How does a protein grip a helix whose exposed side chains are mostly charged or polar? Such groups are already comfortable in water, so a binder has to replace the hydrogen bonds it interrupts and make use of whatever hydrocarbon it can reach. That is the problem posed by this site, a helix with neighboring strand and loop residues, on the eukaryotic signal recognition particle 9 kDa protein.

The target sequence: MYIEDWDEFYDKSEQLYRTDPKRTRFSFKFRHVEGKVVLKVTNDTVNLKFQTDKENDFKRIDQINSLFFRLTTEQ

The starting binder, a nanobody: QVQLQESGGGLVQPGGSLRLSCAASGTGFSLKLMGWYRQAPGKERELVASINSRGGPIYAESVEGRFTISRDNVKNTLYLQMNSLKPEDTAMYYCRDFDSKSWGQGTQVTVSS

This is the structural model for those sequences.
Amino acid sequence: MYIEDWDEFYDKSEQLYRTDPKRTRFSFKFRHVEGKVVLKVTNDTVNLKFQTDKENDFKRIDQINSLFFRLTTEQ
Amino acid sequence: QVQLQESGGGLVQPGGSLRLSCAASGTGFSLKLMGWYRQAPGKERELVASINSRGGPIYAESVEGRFTISRDNVKNTLYLQMNSLKPEDTAMYYCRDFDSKSWGQGTQVTVSS
Repeated sequence: MYIEDWDEFYDKSEQLYRTDPKRTRFSFKFRHVEGKVVLKVTNDTVNLKFQTDKENDFKRIDQINSLFFRLTTEQ
Repeated sequence: QVQLQESGGGLVQPGGSLRLSCAASGTGFSLKLMGWYRQAPGKERELVASINSRGGPIYAESVEGRFTISRDNVKNTLYLQMNSLKPEDTAMYYCRDFDSKSWGQGTQVTVSS
């Protein structure tokens, strides 16, 4: 599922982790033709995707990294 | 401690609909994050959908567009509207409150001709 709004993607990514922390992880891939990054958060049965623009790609990667660092260090 | 009671399961033909309910009761519950899970025989329990306190849902890909999770905060009840049911949706469906880590006892959904 592609989510167009960043705040929605961020919020749903945290929601998925909290509902299934054992399986939830993120990844990203660079789409060279379009010069865009696709962020993916998944637990194998839920797939959340967000496509960045060139202006925000490093910012969005940093934001999702920080989110998952925080979530994984909370106990 | 929260107690969860599922209802609304049953036998239905492919293409049919069911609406599951999960009534929450007890003390000290917040119901900030709730979800529906299902477990088919011989399989692990899997997340079907969850909903946060603001009504924000997430869905498993296999049910997206067919199932709708919702909540009634006045009645402390979680719902799952299941449309266009398929045989692969056959499972025991469980309600969960994530803050209390509580599970319901489950309600059986069987989709077969």

Every structure and binding effect described here is predicted by computer, and none is measured at the bench. Numbering runs sequentially along each chain and follows no antibody scheme.

At the outset, the binder's three variable loops, CDR1 to CDR3, meet the target helix between Asp11 and Thr19, while its framework reaches target residues including Arg23, Thr45 and Asn47. Each round makes one or two replacements in the best design so far, the template, and is judged against it.

Round 1 puts leucine in place of Ile58, a CDR2 residue resting against the target's Lys12, Gln15 and Leu16. The ranking hardly moves, and isoleucine stays. Leucine touches the same three residues, so the two isomers seem interchangeable in this setting.

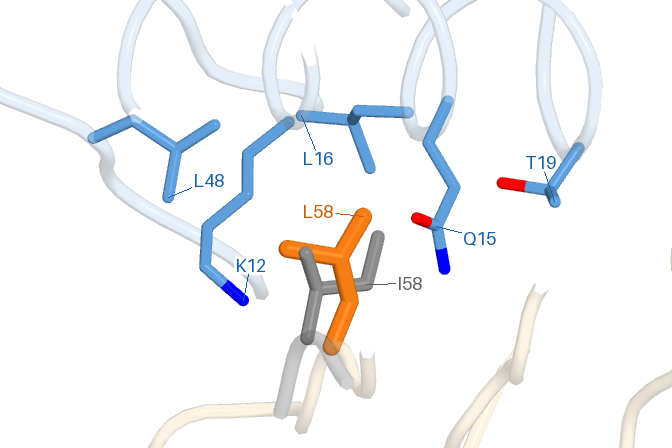
Leucine in place of Ile58, with the old side chain gray, the new one orange, and target residues including Lys12, Gln15 and Leu16 blue. In every panel, a dashed line is a polar contact in that particular model; the discussion ignores those that don't recur across predictions.

Round 2 tries glutamate in place of Tyr59, which only grazes the target's Thr45 and Val46. The predicted effect is neutral, leaving the template unchanged. A few contacts shift elsewhere, but glutamate grazes the same pair, probably too lightly for its charge to matter.

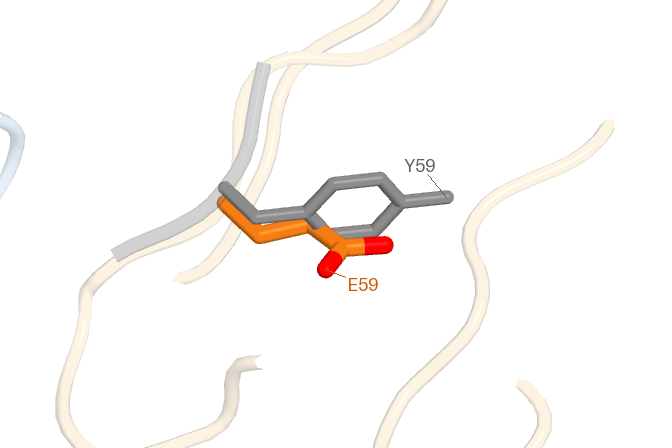
Glutamate in place of Tyr59, with no target residue near enough to draw.

Round 3 combines glycine in place of Ser50 with proline in place of Ile58. The serine hydrogen-bonds to target Gln15 through both backbone and side chain, and the isoleucine lies against that same glutamine and its helix neighbors. The pair ranks far worse, and no reliable complex emerges. Glycine removes a hydroxyl and loosens the backbone, while proline constrains it; either could upset CDR2.

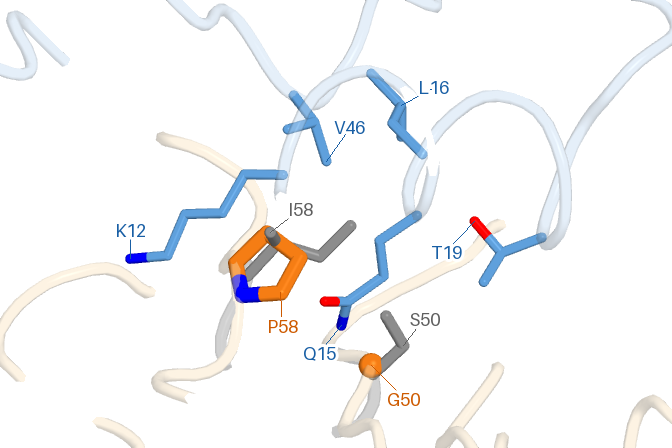
Glycine in place of Ser50 and proline in place of Ile58, overlaid on the template's pose near target Lys12, Gln15 and Leu16.

Round 4 places threonine at both Pro57, whose backbone hydrogen-bonds to target Lys12, and Ile58, which covers target Lys12, Gln15 and Leu16. The result is a large predicted loss, with the binder's placement uncertain. A smaller, more polar residue at 58 may cover the helix poorly, though the two replacements cannot be separated.

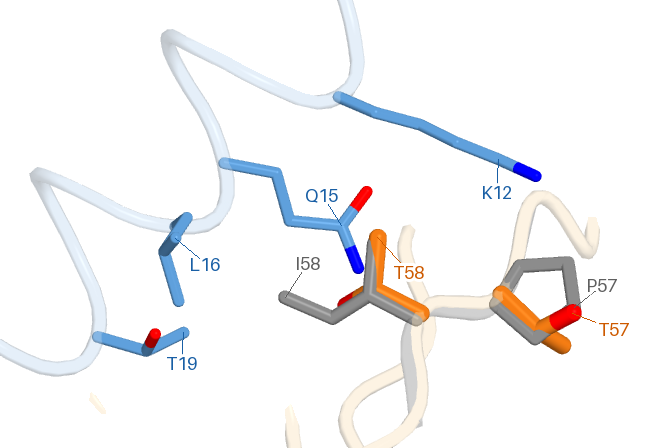
Threonines in place of Pro57 and Ile58, set on the template's pose beside target Lys12, Gln15 and Leu16.

Round 5 moves to CDR1, with isoleucine in place of Leu33, which leans on the target's Gln15, Arg18 and Thr19. It ranks about the same and is not kept. Isoleucine preserves those contacts, and new packing by the binder's Leu47 and Ile58 may offset the lost contact between its Phe98 and target Thr19.

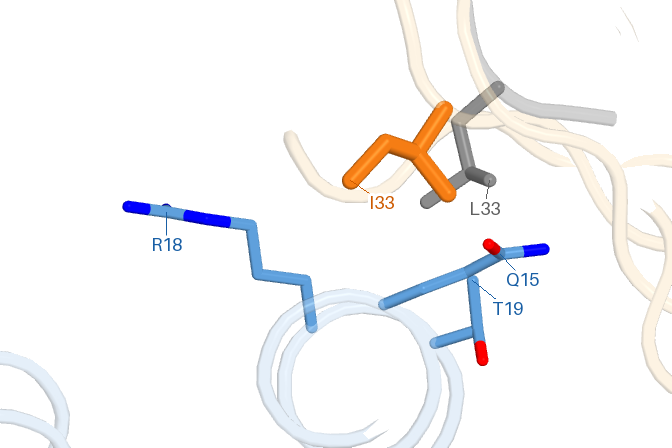
Isoleucine in place of Leu33, facing target Gln15, Arg18 and Thr19.

Round 6 introduces isoleucine in place of Phe98, the CDR3 residue touching target Thr19. This is expected to help, and it becomes the template. Isoleucine still meets Thr19, now joined by the binder's Leu47, although the binder's Asn52 loses its hydrogen bond to target Asp11. A smaller side chain plausibly lets the binder settle more closely around the threonine.

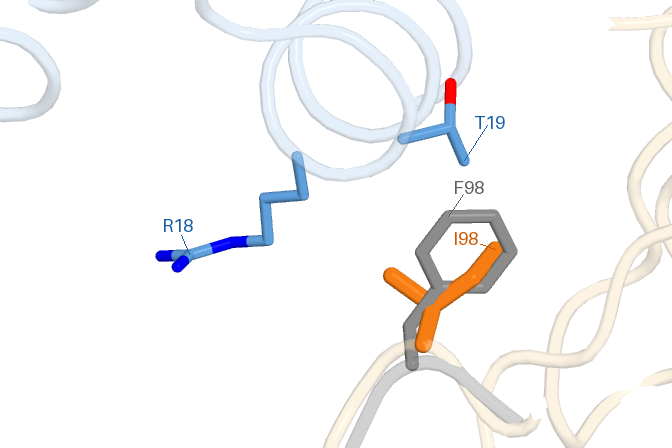
Isoleucine in place of Phe98, beside target Arg18 and Thr19.

Round 7 pairs isoleucine in place of Ser50, a hydrogen-bond partner of target Gln15, with methionine in place of Ile98, next to target Thr19. The predicted effect is strongly negative. There is no dependable structure to inspect, but crowding at 50 and a longer, more flexible chain at 98 are both possible causes.

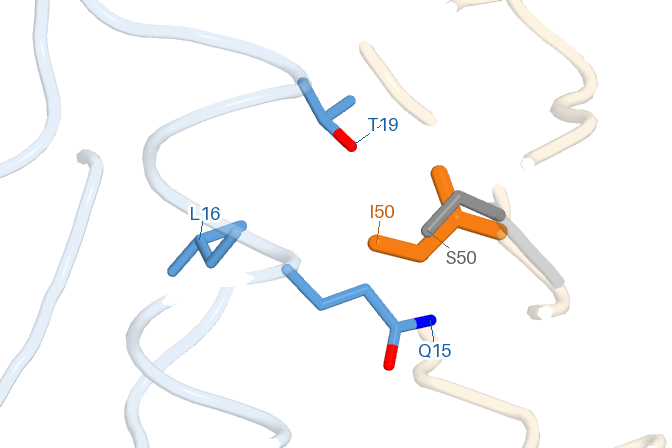
Isoleucine in place of Ser50, near target Gln15, Leu16 and Thr19.

Round 8 brings leucine in place of Ile58, over target Lys12, Gln15 and Leu16, together with valine in place of Ile98, against target Thr19. A large predicted gain follows, and both enter the template. Each residue keeps the same partners, so the contacts do not explain the jump. Leucine alone makes no difference in round 1, but valine is untested alone, so a subtly better fit could come from valine or from the combination.

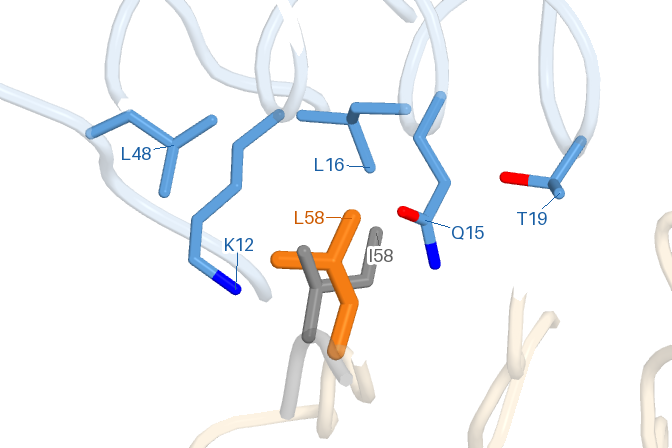
Leucine in place of Ile58, among target Lys12, Gln15, Leu16 and Leu48.

Round 9 tests tyrosine in place of Leu33 and tryptophan in place of Leu58. Between them, these leucines touch the target helix from Lys12 to Thr19. The design ranks far worse and cannot be placed on the target with confidence. One or both rings may be too large for the available space.

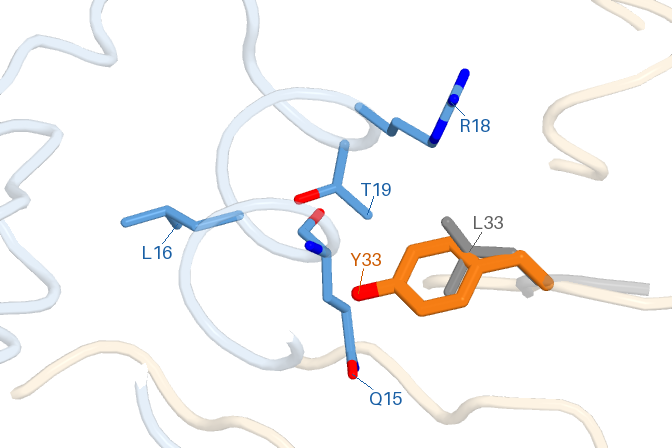
Tyrosine in place of Leu33, superimposed on the template's pose near target Gln15, Arg18 and Thr19.

Round 10 puts glutamate in place of Leu58, which sits on target Lys12, Gln15 and Leu16. The replacement is expected to hurt. Glutamate keeps all three partners and even adds a hydrogen bond to the backbone of Leu16. The likely catch is that partly burying a carboxylate strips away water, a cost the new bond may not repay.

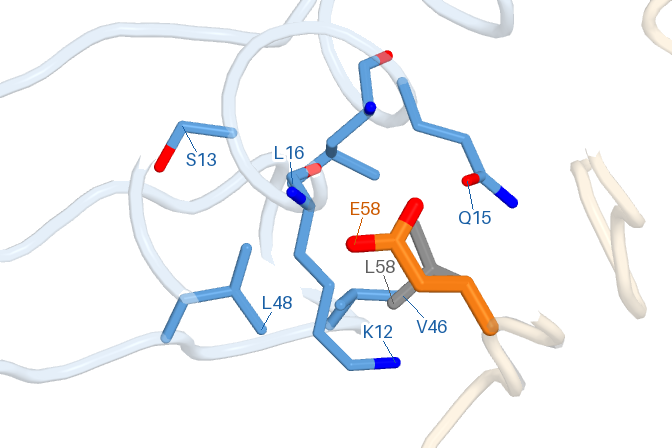
Glutamate in place of Leu58, with target residues including Lys12, Gln15 and Leu16.

Round 11 offers the same patch of helix phenylalanine in place of Leu58. The predicted loss is large. The ring keeps target Lys12 and Leu16 and reaches Val46 and Leu48, but it leaves Gln15, and the binder's Asn52 loses both its hydrogen bond and its packing with that glutamine. Extra hydrophobic contact seems a poor trade for disturbing Gln15.

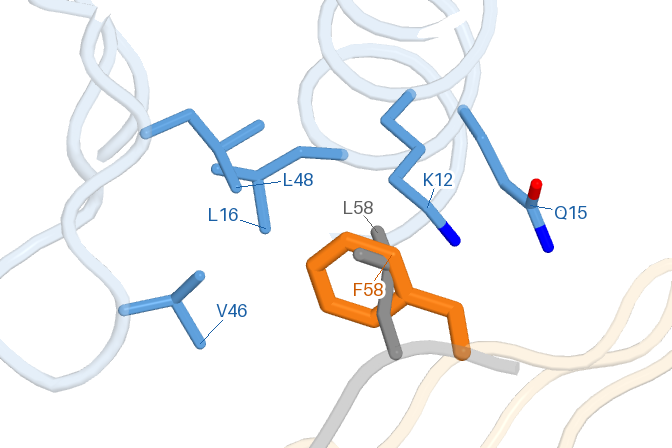
Phenylalanine in place of Leu58, amid target Lys12, Gln15, Leu16, Val46 and Leu48.

Round 12 uses threonine in place of Tyr59, which brushes target Thr45 and Val46. No real change is predicted, and tyrosine stays. Threonine retains only a faint contact with Val46, consistent with a side chain that contributes little.

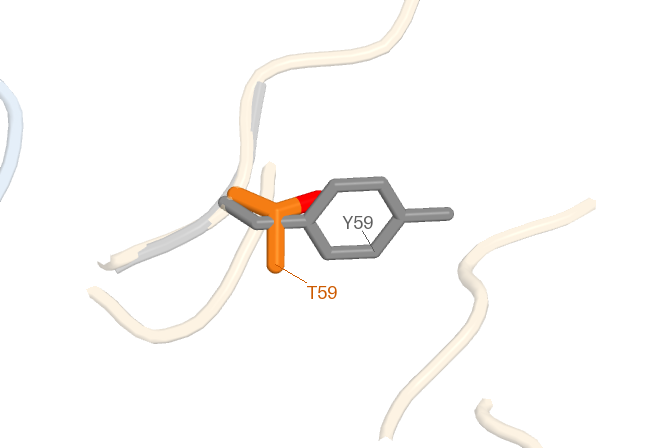
Threonine in place of Tyr59, with no target residue close enough to show.

Round 13 has tyrosine in place of Ser50 and histidine in place of Leu58. In this template the serine bonds to target Gln15 and touches Thr19, while the leucine covers target Lys12, Gln15 and Leu16. Together they are expected to hurt badly, and the model finds no convincing arrangement. Bulk at 50, a polar ring at 58, or both could be responsible.

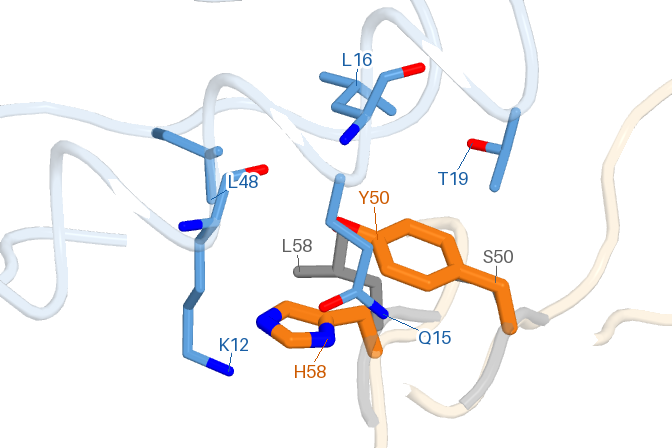
Tyrosine in place of Ser50 and histidine in place of Leu58, overlaid on the template's pose by target Gln15, Leu16 and Thr19.

Round 14 tries isoleucine in place of Ser50 on its own, beside target Gln15 and Thr19. It ranks far worse, with no trustworthy binding geometry. This replacement is therefore damaging even without its round 7 partner, probably because it forces a branched hydrocarbon into a tight space and removes the hydroxyl that bonds to Gln15.

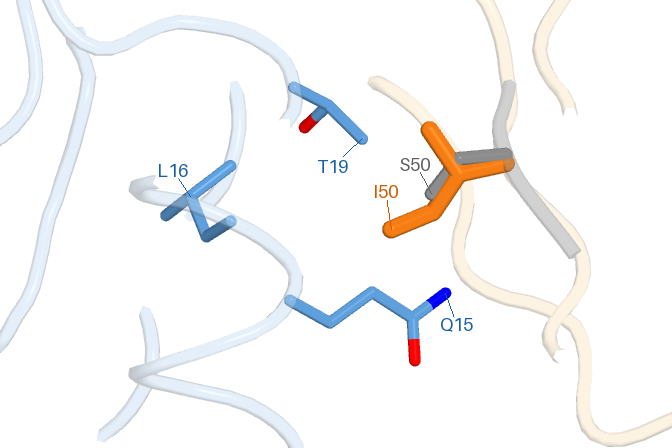
Isoleucine in place of Ser50, set on the template's pose against target Gln15, Leu16 and Thr19.

Round 15 installs aspartate in place of Gly56, whose backbone hydrogen-bonds to target Gln15. The ranking holds level, so glycine remains. Aspartate makes the same bond, which needs no particular side chain, and that presumably explains the tolerance.

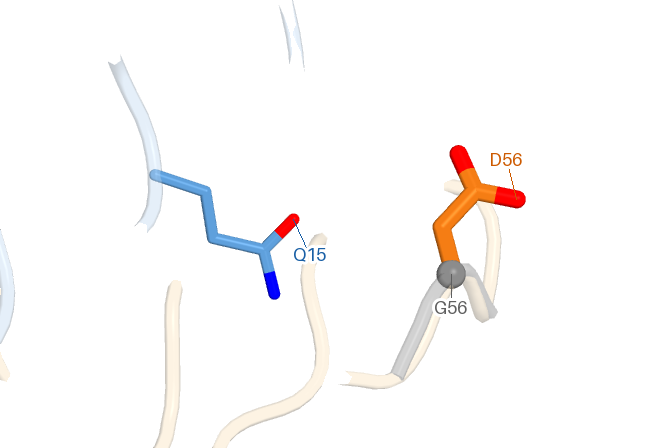
Aspartate in place of Gly56, next to target Gln15.

Round 16 puts histidine in place of Leu33, the CDR1 contact with target Gln15, Arg18 and Thr19. The predicted effect is negative. Histidine forms no persistent contact with the target, suggesting that a flat, polar ring fits the hydrocarbon parts of these side chains less well than leucine does.

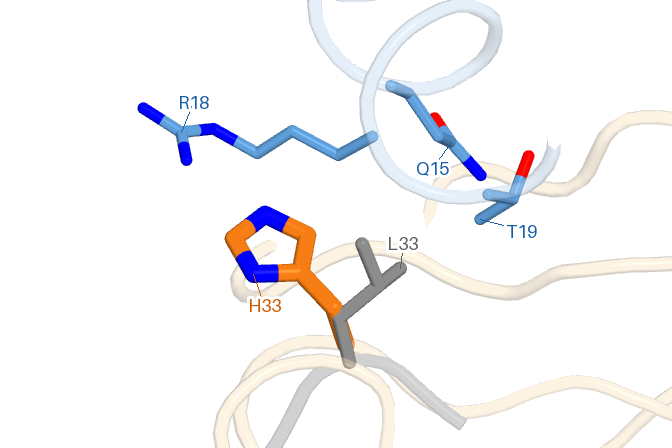
Histidine in place of Leu33, with target Gln15, Arg18 and Thr19.

Round 17 tests lysine in place of Arg54, which forms a salt bridge with target Asp11. The predicted effect is negligible, and arginine is retained. Lysine does not maintain the bridge, so that interaction is probably worth little, as is common for ion pairs exposed to water.

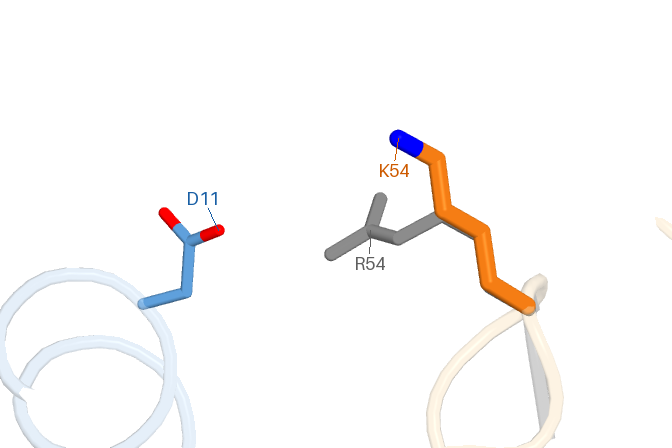
Lysine in place of Arg54, with target Asp11.

Round 18 sets leucine in place of Pro57, which bonds through its backbone to target Lys12. The variant ranks better and becomes the template. The backbone bond persists, and the binder's Asn52 regains its hydrogen bond to target Asp11. Removing the proline ring may let CDR2 relax into a better position.

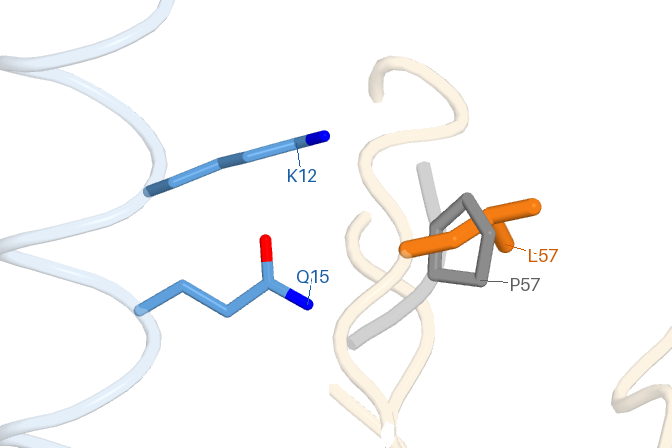
Leucine in place of Pro57, near target Lys12 and Gln15.

Round 19 combines proline in place of Leu33, on target Gln15, Arg18 and Thr19, with asparagine in place of Tyr59, at the fringe of target Thr45 and Val46. The outcome is a predicted loss. Asparagine stays just as peripheral, while proline merely skims Thr19. New contacts elsewhere, including a backbone hydrogen bond from binder Arg45 to target Arg23, do not compensate. Lost packing at 33 is a plausible cause, though neither replacement is tested alone.

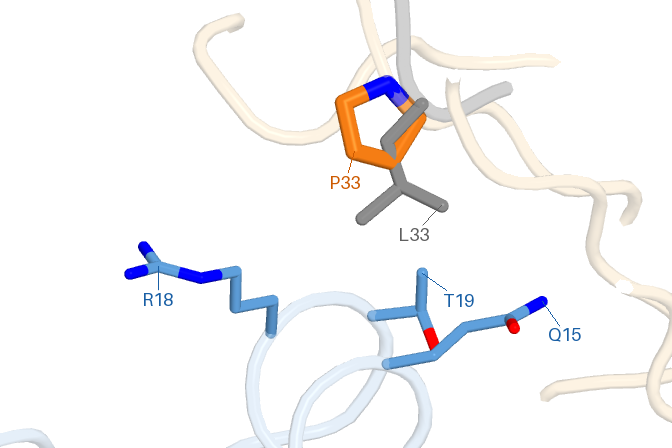
Proline in place of Leu33, opposite target Gln15, Arg18 and Thr19.

The best design overall is the template from round 18, with leucine in place of Pro57, leucine in place of Ile58 and valine in place of Phe98. It ranks far better than the start, and its interface is predicted with confidence.

Its sequence: QVQLQESGGGLVQPGGSLRLSCAASGTGFSLKLMGWYRQAPGKERELVASINSRGGLLYAESVEGRFTISRDNVKNTLYLQMNSLKPEDTAMYYCRDVDSKSWGQGTQVTVSS

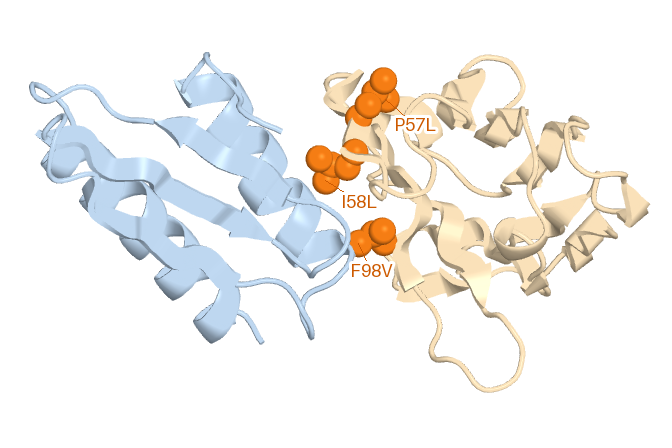
The whole final complex, with the target pale blue, the binder pale orange and the side chains that differ from the start as orange spheres.

For this target, the predictions favor a binder that surrounds Gln15 with hydrogen bonds and lays modest aliphatic side chains along the helix. The bonds come from the binder's small, polar Ser50, its Asn52 and its backbone at 56. The packing comes from leucine or isoleucine at 33, leucine at 58 over target Lys12, Gln15, Leu16 and Leu48, and a compact branched residue at 98 against target Arg18 and Thr19, best as valine paired with Leu58. At 57, leucine is preferred to proline.

The binder's framework adds modelled polar contacts, from Tyr37, Glu44 and Glu61, whose worth no round tests. Positions 54, 56 and 59 tolerate the replacements tried. What the predictions discourage is bulk at 50, a ring or a negative charge at 58, and anything at 33 that gives up contact with the helix.